# Minibinder mutations against a Bacteroidota DNA binding protein

The binder covered a mostly helical surface of a DNA binding protein from Bacteroidota, where arginines and lysines lay among acidic residues and a short run of leucines. The target sequence may represent just one domain. All structures and effects on binding described here came from computation rather than experiment.

Target: METLSEVIKTGRETKGLLLREVASLIDVDTAMISRFEKGDRNPTRSQLQKLATALDLNFENLLILWLSEKIYDDIQGEDVALRALQVAEERIKYNSK

Starting minibinder, 94 residues: SEREKEEEFDKIMEELTDEFMDDPSVSKEDDDDFYSMFNIARDFFEAMVENGDYTQEPLDEMKDKIFETFPDNPKVLKAFLKLDEFLIDLLLNQ

Here is the predicted structure of the unmutated complex.
Amino acid sequence: METLSEVIKTGRETKGLLLREVASLIDVDTAMISRFEKGDRNPTRSQLQKLATALDLNFENLLILWLSEKIYDDIQGEDVALRALQVAEERIKYNSK
Amino acid sequence: SEREKEEEFDKIMEELTDEFMDDPSVSKEDDDDFYSMFNIARDFFEAMVENGDYTQEPLDEMKDKIFETFPDNPKVLKAFLKLDEFLIDLLLNQ
Repeated sequence: METLSEVIKTGRETKGLLLREVASLIDVDTAMISRFEKGDRNPTRSQLQKLATALDLNFENLLILWLSEKIYDDIQGEDVALRALQVAEERIKYNSK
Repeated sequence: SEREKEEEFDKIMEELTDEFMDDPSVSKEDDDDFYSMFNIARDFFEAMVENGDYTQEPLDEMKDKIFETFPDNPKVLKAFLKLDEFLIDLLLNQ
């Protein structure tokens, strides 16, 4: 399973783009792209949208990874993590009616 | 070719970043300084490529700027000196 940072790096390399070129497309400095690809910084939601466009990737798929990693970081190491996720899922389903 | 030089720059910066971040003595503040050094070096490199100015003078200016900016961060300066040697080989030995 690929992480968000790995998907970003693979997306850039698949398109044959330089770090500078992606940085220009999403209006950040070049070091920031390197930081995203190493996992040293997470993109903001706005930067994630711009990355999806620049790399021709599906934004919804990136957003799922981005959200899932934030959730995992918050709940990792909790004995009840899976049960908490089940409750959250049920609440999402109930409110989507 | 200019694009090949930019590809090589990206590769060496990736290698130096991996080496720097793998050092367990490196703090979060050191990471920020490393990436600041990355940006400064990138600006000089891009100017050299854009202008076709493959001489020692802009590399000396870059070195002076980096040492002035990070006088108290020997880990960043050590990483920079590796980059400096690479850039001499990449840009001046053509």

Binder helix 1 lay against target L18, L19 and K38, while helix 2 covered the target's surface from D29 to R35. Both reached target R20. Each candidate added one mutation to the working design, the best sequence up to that point, and was compared with it.

## D32L

D32L underperformed in silico. Binder D32, on helix 2, had formed a salt bridge with target R35, which leucine could not supply. That loss was a plausible cause, although the candidate gave no reliable model of the complex. Aspartate stayed.

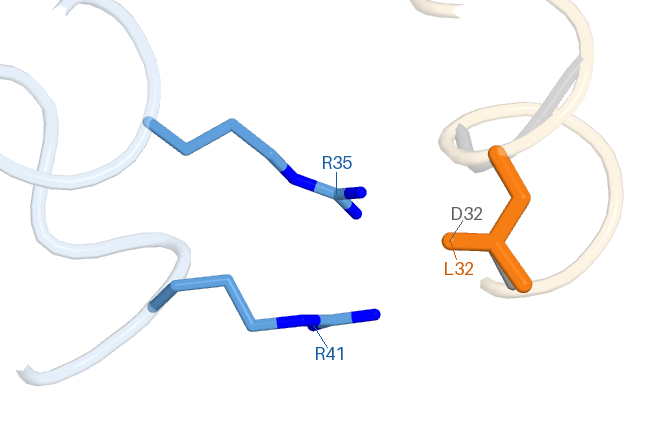
D32L laid onto the earlier pose near target R35 and R41, with the old side chain gray, the new one orange and target residues blue. Here and below, any dashes link polar atoms that lie close in one sampled model; the text counts only contacts that most of the models share.

## D31L

D31L was computed to be favorable and entered the working design. On helix 2, binder D31 had sat close to the like-charged target D40. Leucine only grazed that residue, so relief of repulsion was a likelier explanation than new packing. A close approach between two positive residues, binder K28 and target R35, also disappeared.

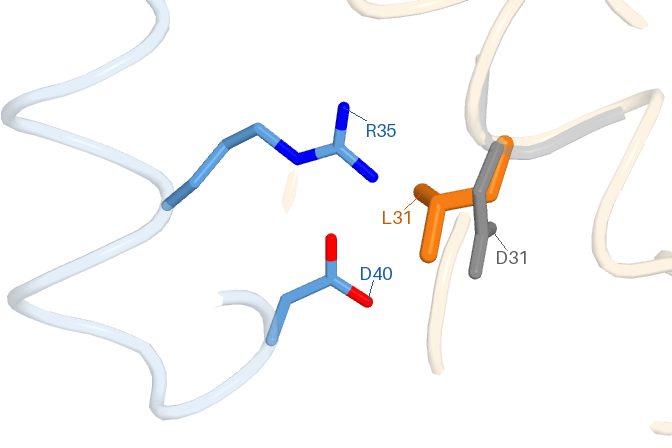
D31L beside target R35 and D40.

## R3E

R3E underperformed by a wide margin in silico and was dropped. Binder R3, early in helix 1, had hydrogen-bonded to the backbone of target G16, rested against L18 and formed a salt bridge with E21. The candidate could not be placed with confidence, but glutamate lacked a donor for that hydrogen bond and might have repelled target E21.

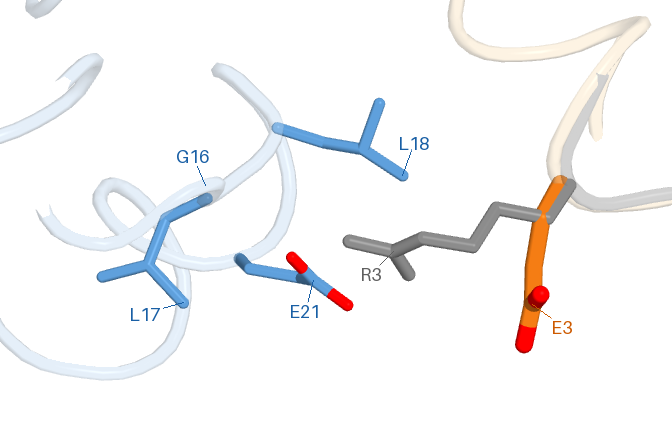
R3E overlaid on the earlier pose, with target G16, L17, L18 and E21.

## Y35H

Y35H was computed to be strongly unfavorable, so tyrosine remained. Binder Y35, on helix 2, had lain against target A31 and R35. Histidine's smaller, more polar ring probably covered this surface less well, though its position was uncertain.

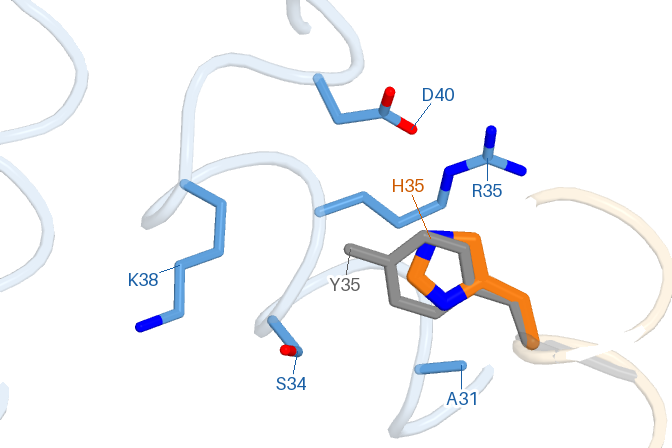
Y35H superimposed on the earlier pose among target A31, S34, R35, K38 and D40.

## D10Y

In silico, D10Y underperformed badly and was discarded. Binder D10, on helix 1, had touched target L19 and hydrogen-bonded to its backbone. A short carboxylate is a good partner for a backbone NH, and a bulky ring probably could not reproduce that geometry. No dependable pose emerged to check this.

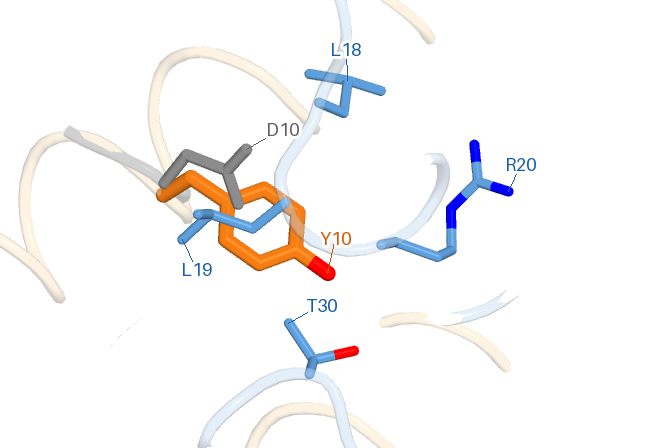
D10Y on the earlier pose, near target L18, L19, R20 and T30.

## D10P

D10P was also computed to be highly unfavorable and was not kept. Proline offered no side-chain acceptor for the backbone of target L19, and it may also have distorted binder helix 1. The arrangement of the complex remained unresolved.

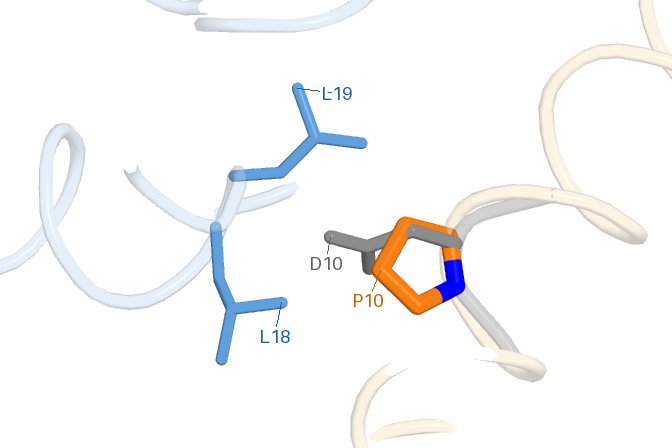
D10P laid onto the earlier pose beside target L18 and L19.

## M21D

M21D underperformed the working design in silico, leaving methionine in place. Binder M21, on helix 1, had initially contacted target D40 but by now rested against K38. Aspartate might have paired with that lysine, yet no trustworthy pose resulted. Nonpolar contact with the lysine's long hydrocarbon stem may have mattered more than charge.

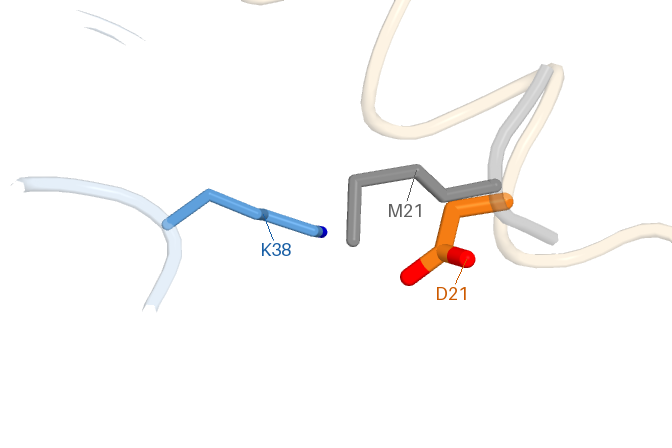
M21D next to target K38.

## R3V

R3V was computed to be very unfavorable and was set aside. Valine introduced no negative charge, but it could replace neither the hydrogen bond to target G16 nor the salt bridge with E21. Although the binder's placement was uncertain, this suggested that repulsion alone did not explain R3E.

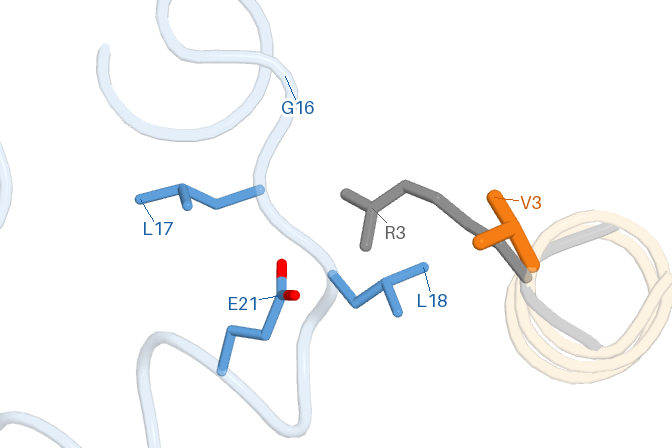
R3V superimposed on the earlier pose near target G16, L17, L18 and E21.

## R3Y

R3Y heavily underperformed in silico, and arginine was retained. Tyrosine had a ring that might cover target L18 and a hydroxyl that might donate a hydrogen bond, but the candidate lacked a reliable pose. A large neutral residue was apparently no substitute for arginine beside target E21.

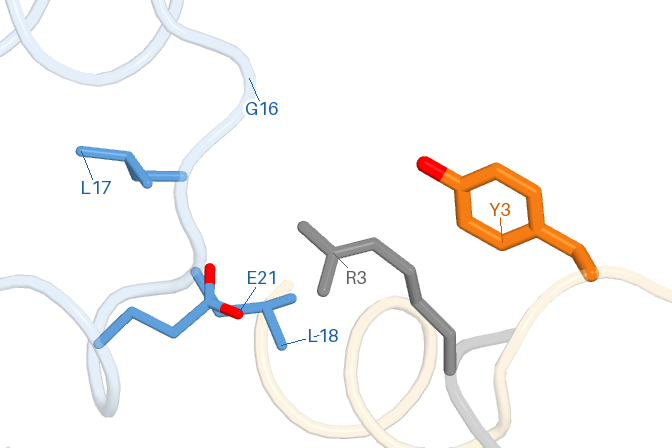
R3Y on the earlier pose, with target G16, L17, L18 and E21.

## E14Y

E14Y was computed to be roughly neutral and was not carried forward. Binder E14, on helix 1, had formed salt bridges with target K9 and K38. Tyrosine instead lay against target L19 and S34 and hydrogen-bonded to E37. Elsewhere, binder Y35 gained a hydrogen bond to target D40, while binder N39 lost one to the backbone of target A31. The gains and losses seemed to cancel.

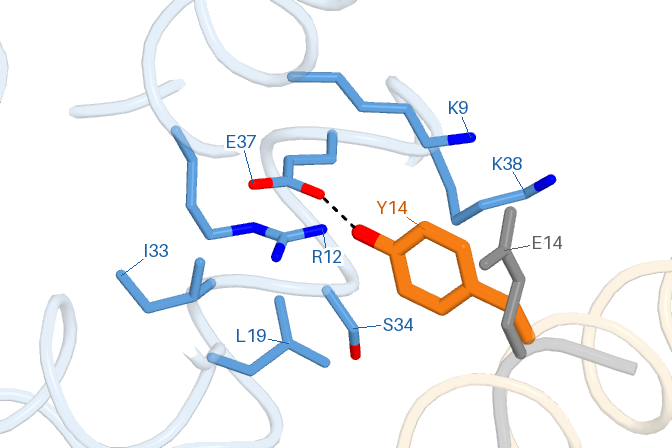
E14Y among target K9, R12, L19, I33, S34, E37 and K38.

## R3M

With R3M, the candidate greatly underperformed in silico and was rejected. Methionine resembled arginine's flexible stem but lacked the charged tip suited to target G16 and E21. No convincing complex was modelled, but the result again pointed to that tip as important.

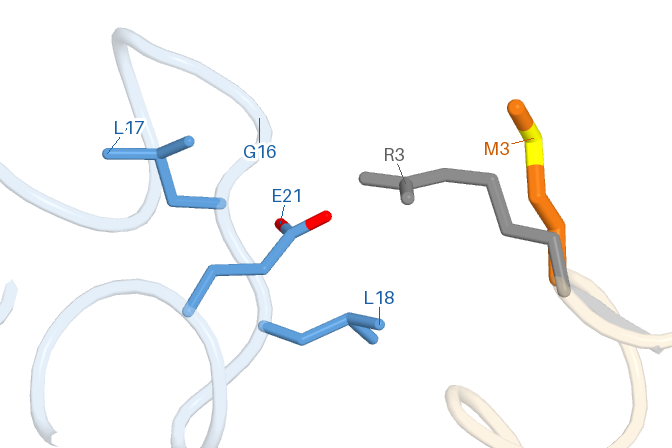
R3M overlaid on the earlier pose beside target G16, L17, L18 and E21.

## Y35N

Y35N was computed to be sharply unfavorable and was not adopted. A small amide probably could not replace tyrosine's broad contact with target A31 and R35, though the pose was in doubt. Together with Y35H, this suggested that hydrogen-bonding ability was insufficient without the larger ring.

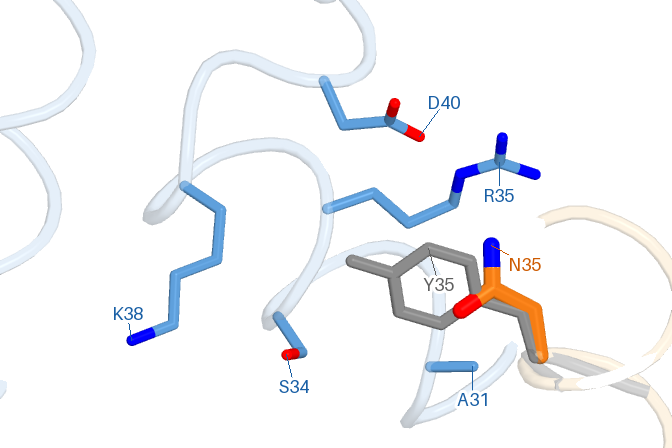
Y35N laid onto the earlier pose near target A31, S34, R35, K38 and D40.

## E7I

E7I outperformed the working design in silico and was carried forward with D31L. Binder E7, on helix 1, had rested against target L18, whereas isoleucine only brushed it. A nonpolar neighbor for leucine was chemically reasonable, but the contacts did not explain the gain.

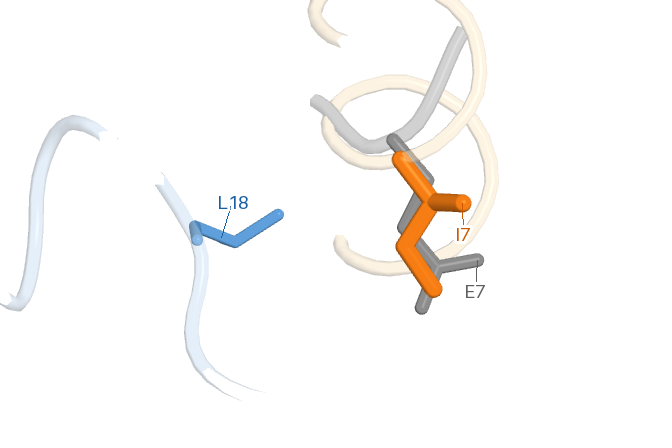
E7I beside target L18.

## D10N

D10N underperformed severely in silico, so aspartate stayed. Asparagine preserved the approximate size and could still accept a hydrogen bond, yet the binder could not be positioned reliably. The interaction with the backbone of target L19 may have depended on the stronger acceptor provided by a charged carboxylate.

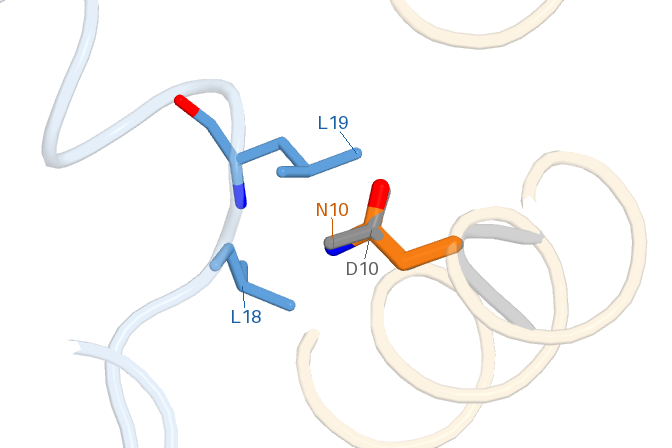
D10N superimposed on the earlier pose with target L18 and L19.

## R42A

R42A was computed to be strongly favorable and joined D31L and E7I in the working design. Binder R42, on helix 2, had held its positive charge near target R20. Alanine removed that charge and settled against target T30. Binder D10 also gained contact with target L18, and binder Y35 gained packing and a hydrogen bond with target S34. Removing a bulky, repelled side chain probably let both helices fit more closely.

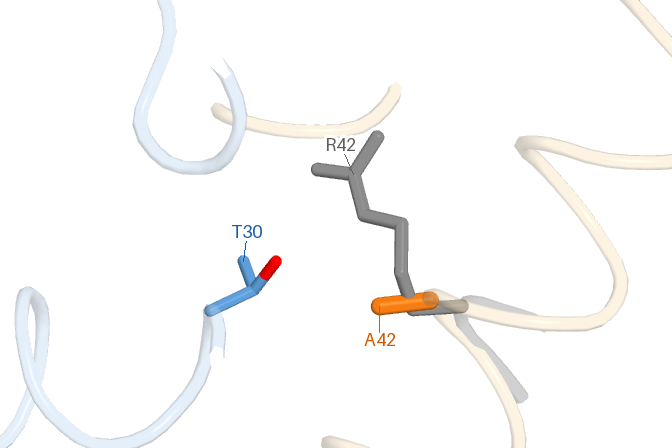
R42A next to target T30.

## D10T

D10T underperformed in silico and was not retained. Threonine still touched target L19 but lost aspartate's hydrogen bond to that backbone and its contact with target L18. Binder R3 came near the like-charged target R20. Binder E14 exchanged its salt bridge with target K38 for one with R12 and approached the acidic target E37. The missing hydrogen bond was a plausible cause, though these shifts may have contributed.

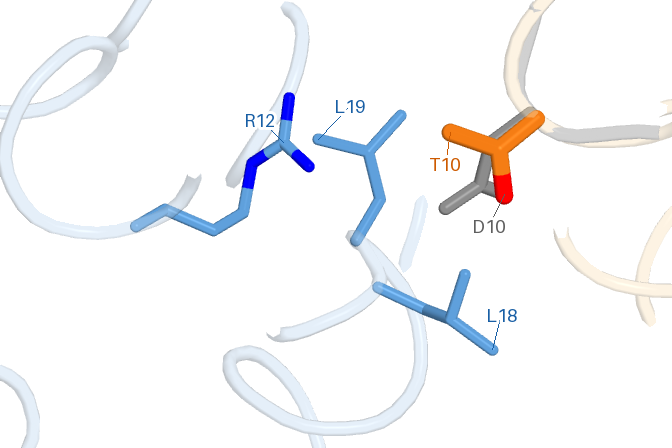
D10T with target R12, L18 and L19.

## The design with E7I, D31L and R42A

The best design overall carried E7I, D31L and R42A. It far outperformed the start in silico, and its interface was predicted with confidence.

Final sequence: SEREKEIEFDKIMEELTDEFMDDPSVSKEDLDDFYSMFNIAADFFEAMVENGDYTQEPLDEMKDKIFETFPDNPKVLKAFLKLDEFLIDLLLNQ

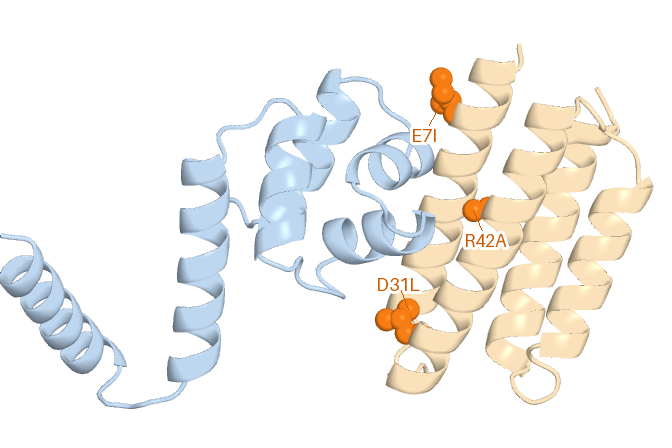
The final complex, with the target pale blue, the binder pale orange and the side chains changed by E7I, D31L and R42A as orange spheres.

## What this target wanted from a binder

On binder helix 1, the predictions favored arginine at position 3, facing target G16, L18 and E21, and aspartate at 10, meeting the backbone of target L19. Every replacement tried at either position underperformed. Methionine was preferred to aspartate at 21, against target K38, while position 14 accepted glutamate or tyrosine.

On helix 2, they favored aspartate at 32 for target R35 and a broad tyrosine ring at 35 over target A31, S34 and R35. Binder F38, N39 and E46 also made contacts but were not varied.

The predictions argued against stripping these side chains of their charge or bulk, and against placing like charges opposite target D40 and R20. At those two sites they favored nonpolar binder residues: leucine at 31 and a small alanine at 42. Isoleucine at 7 was also preferred, for reasons that remained unclear.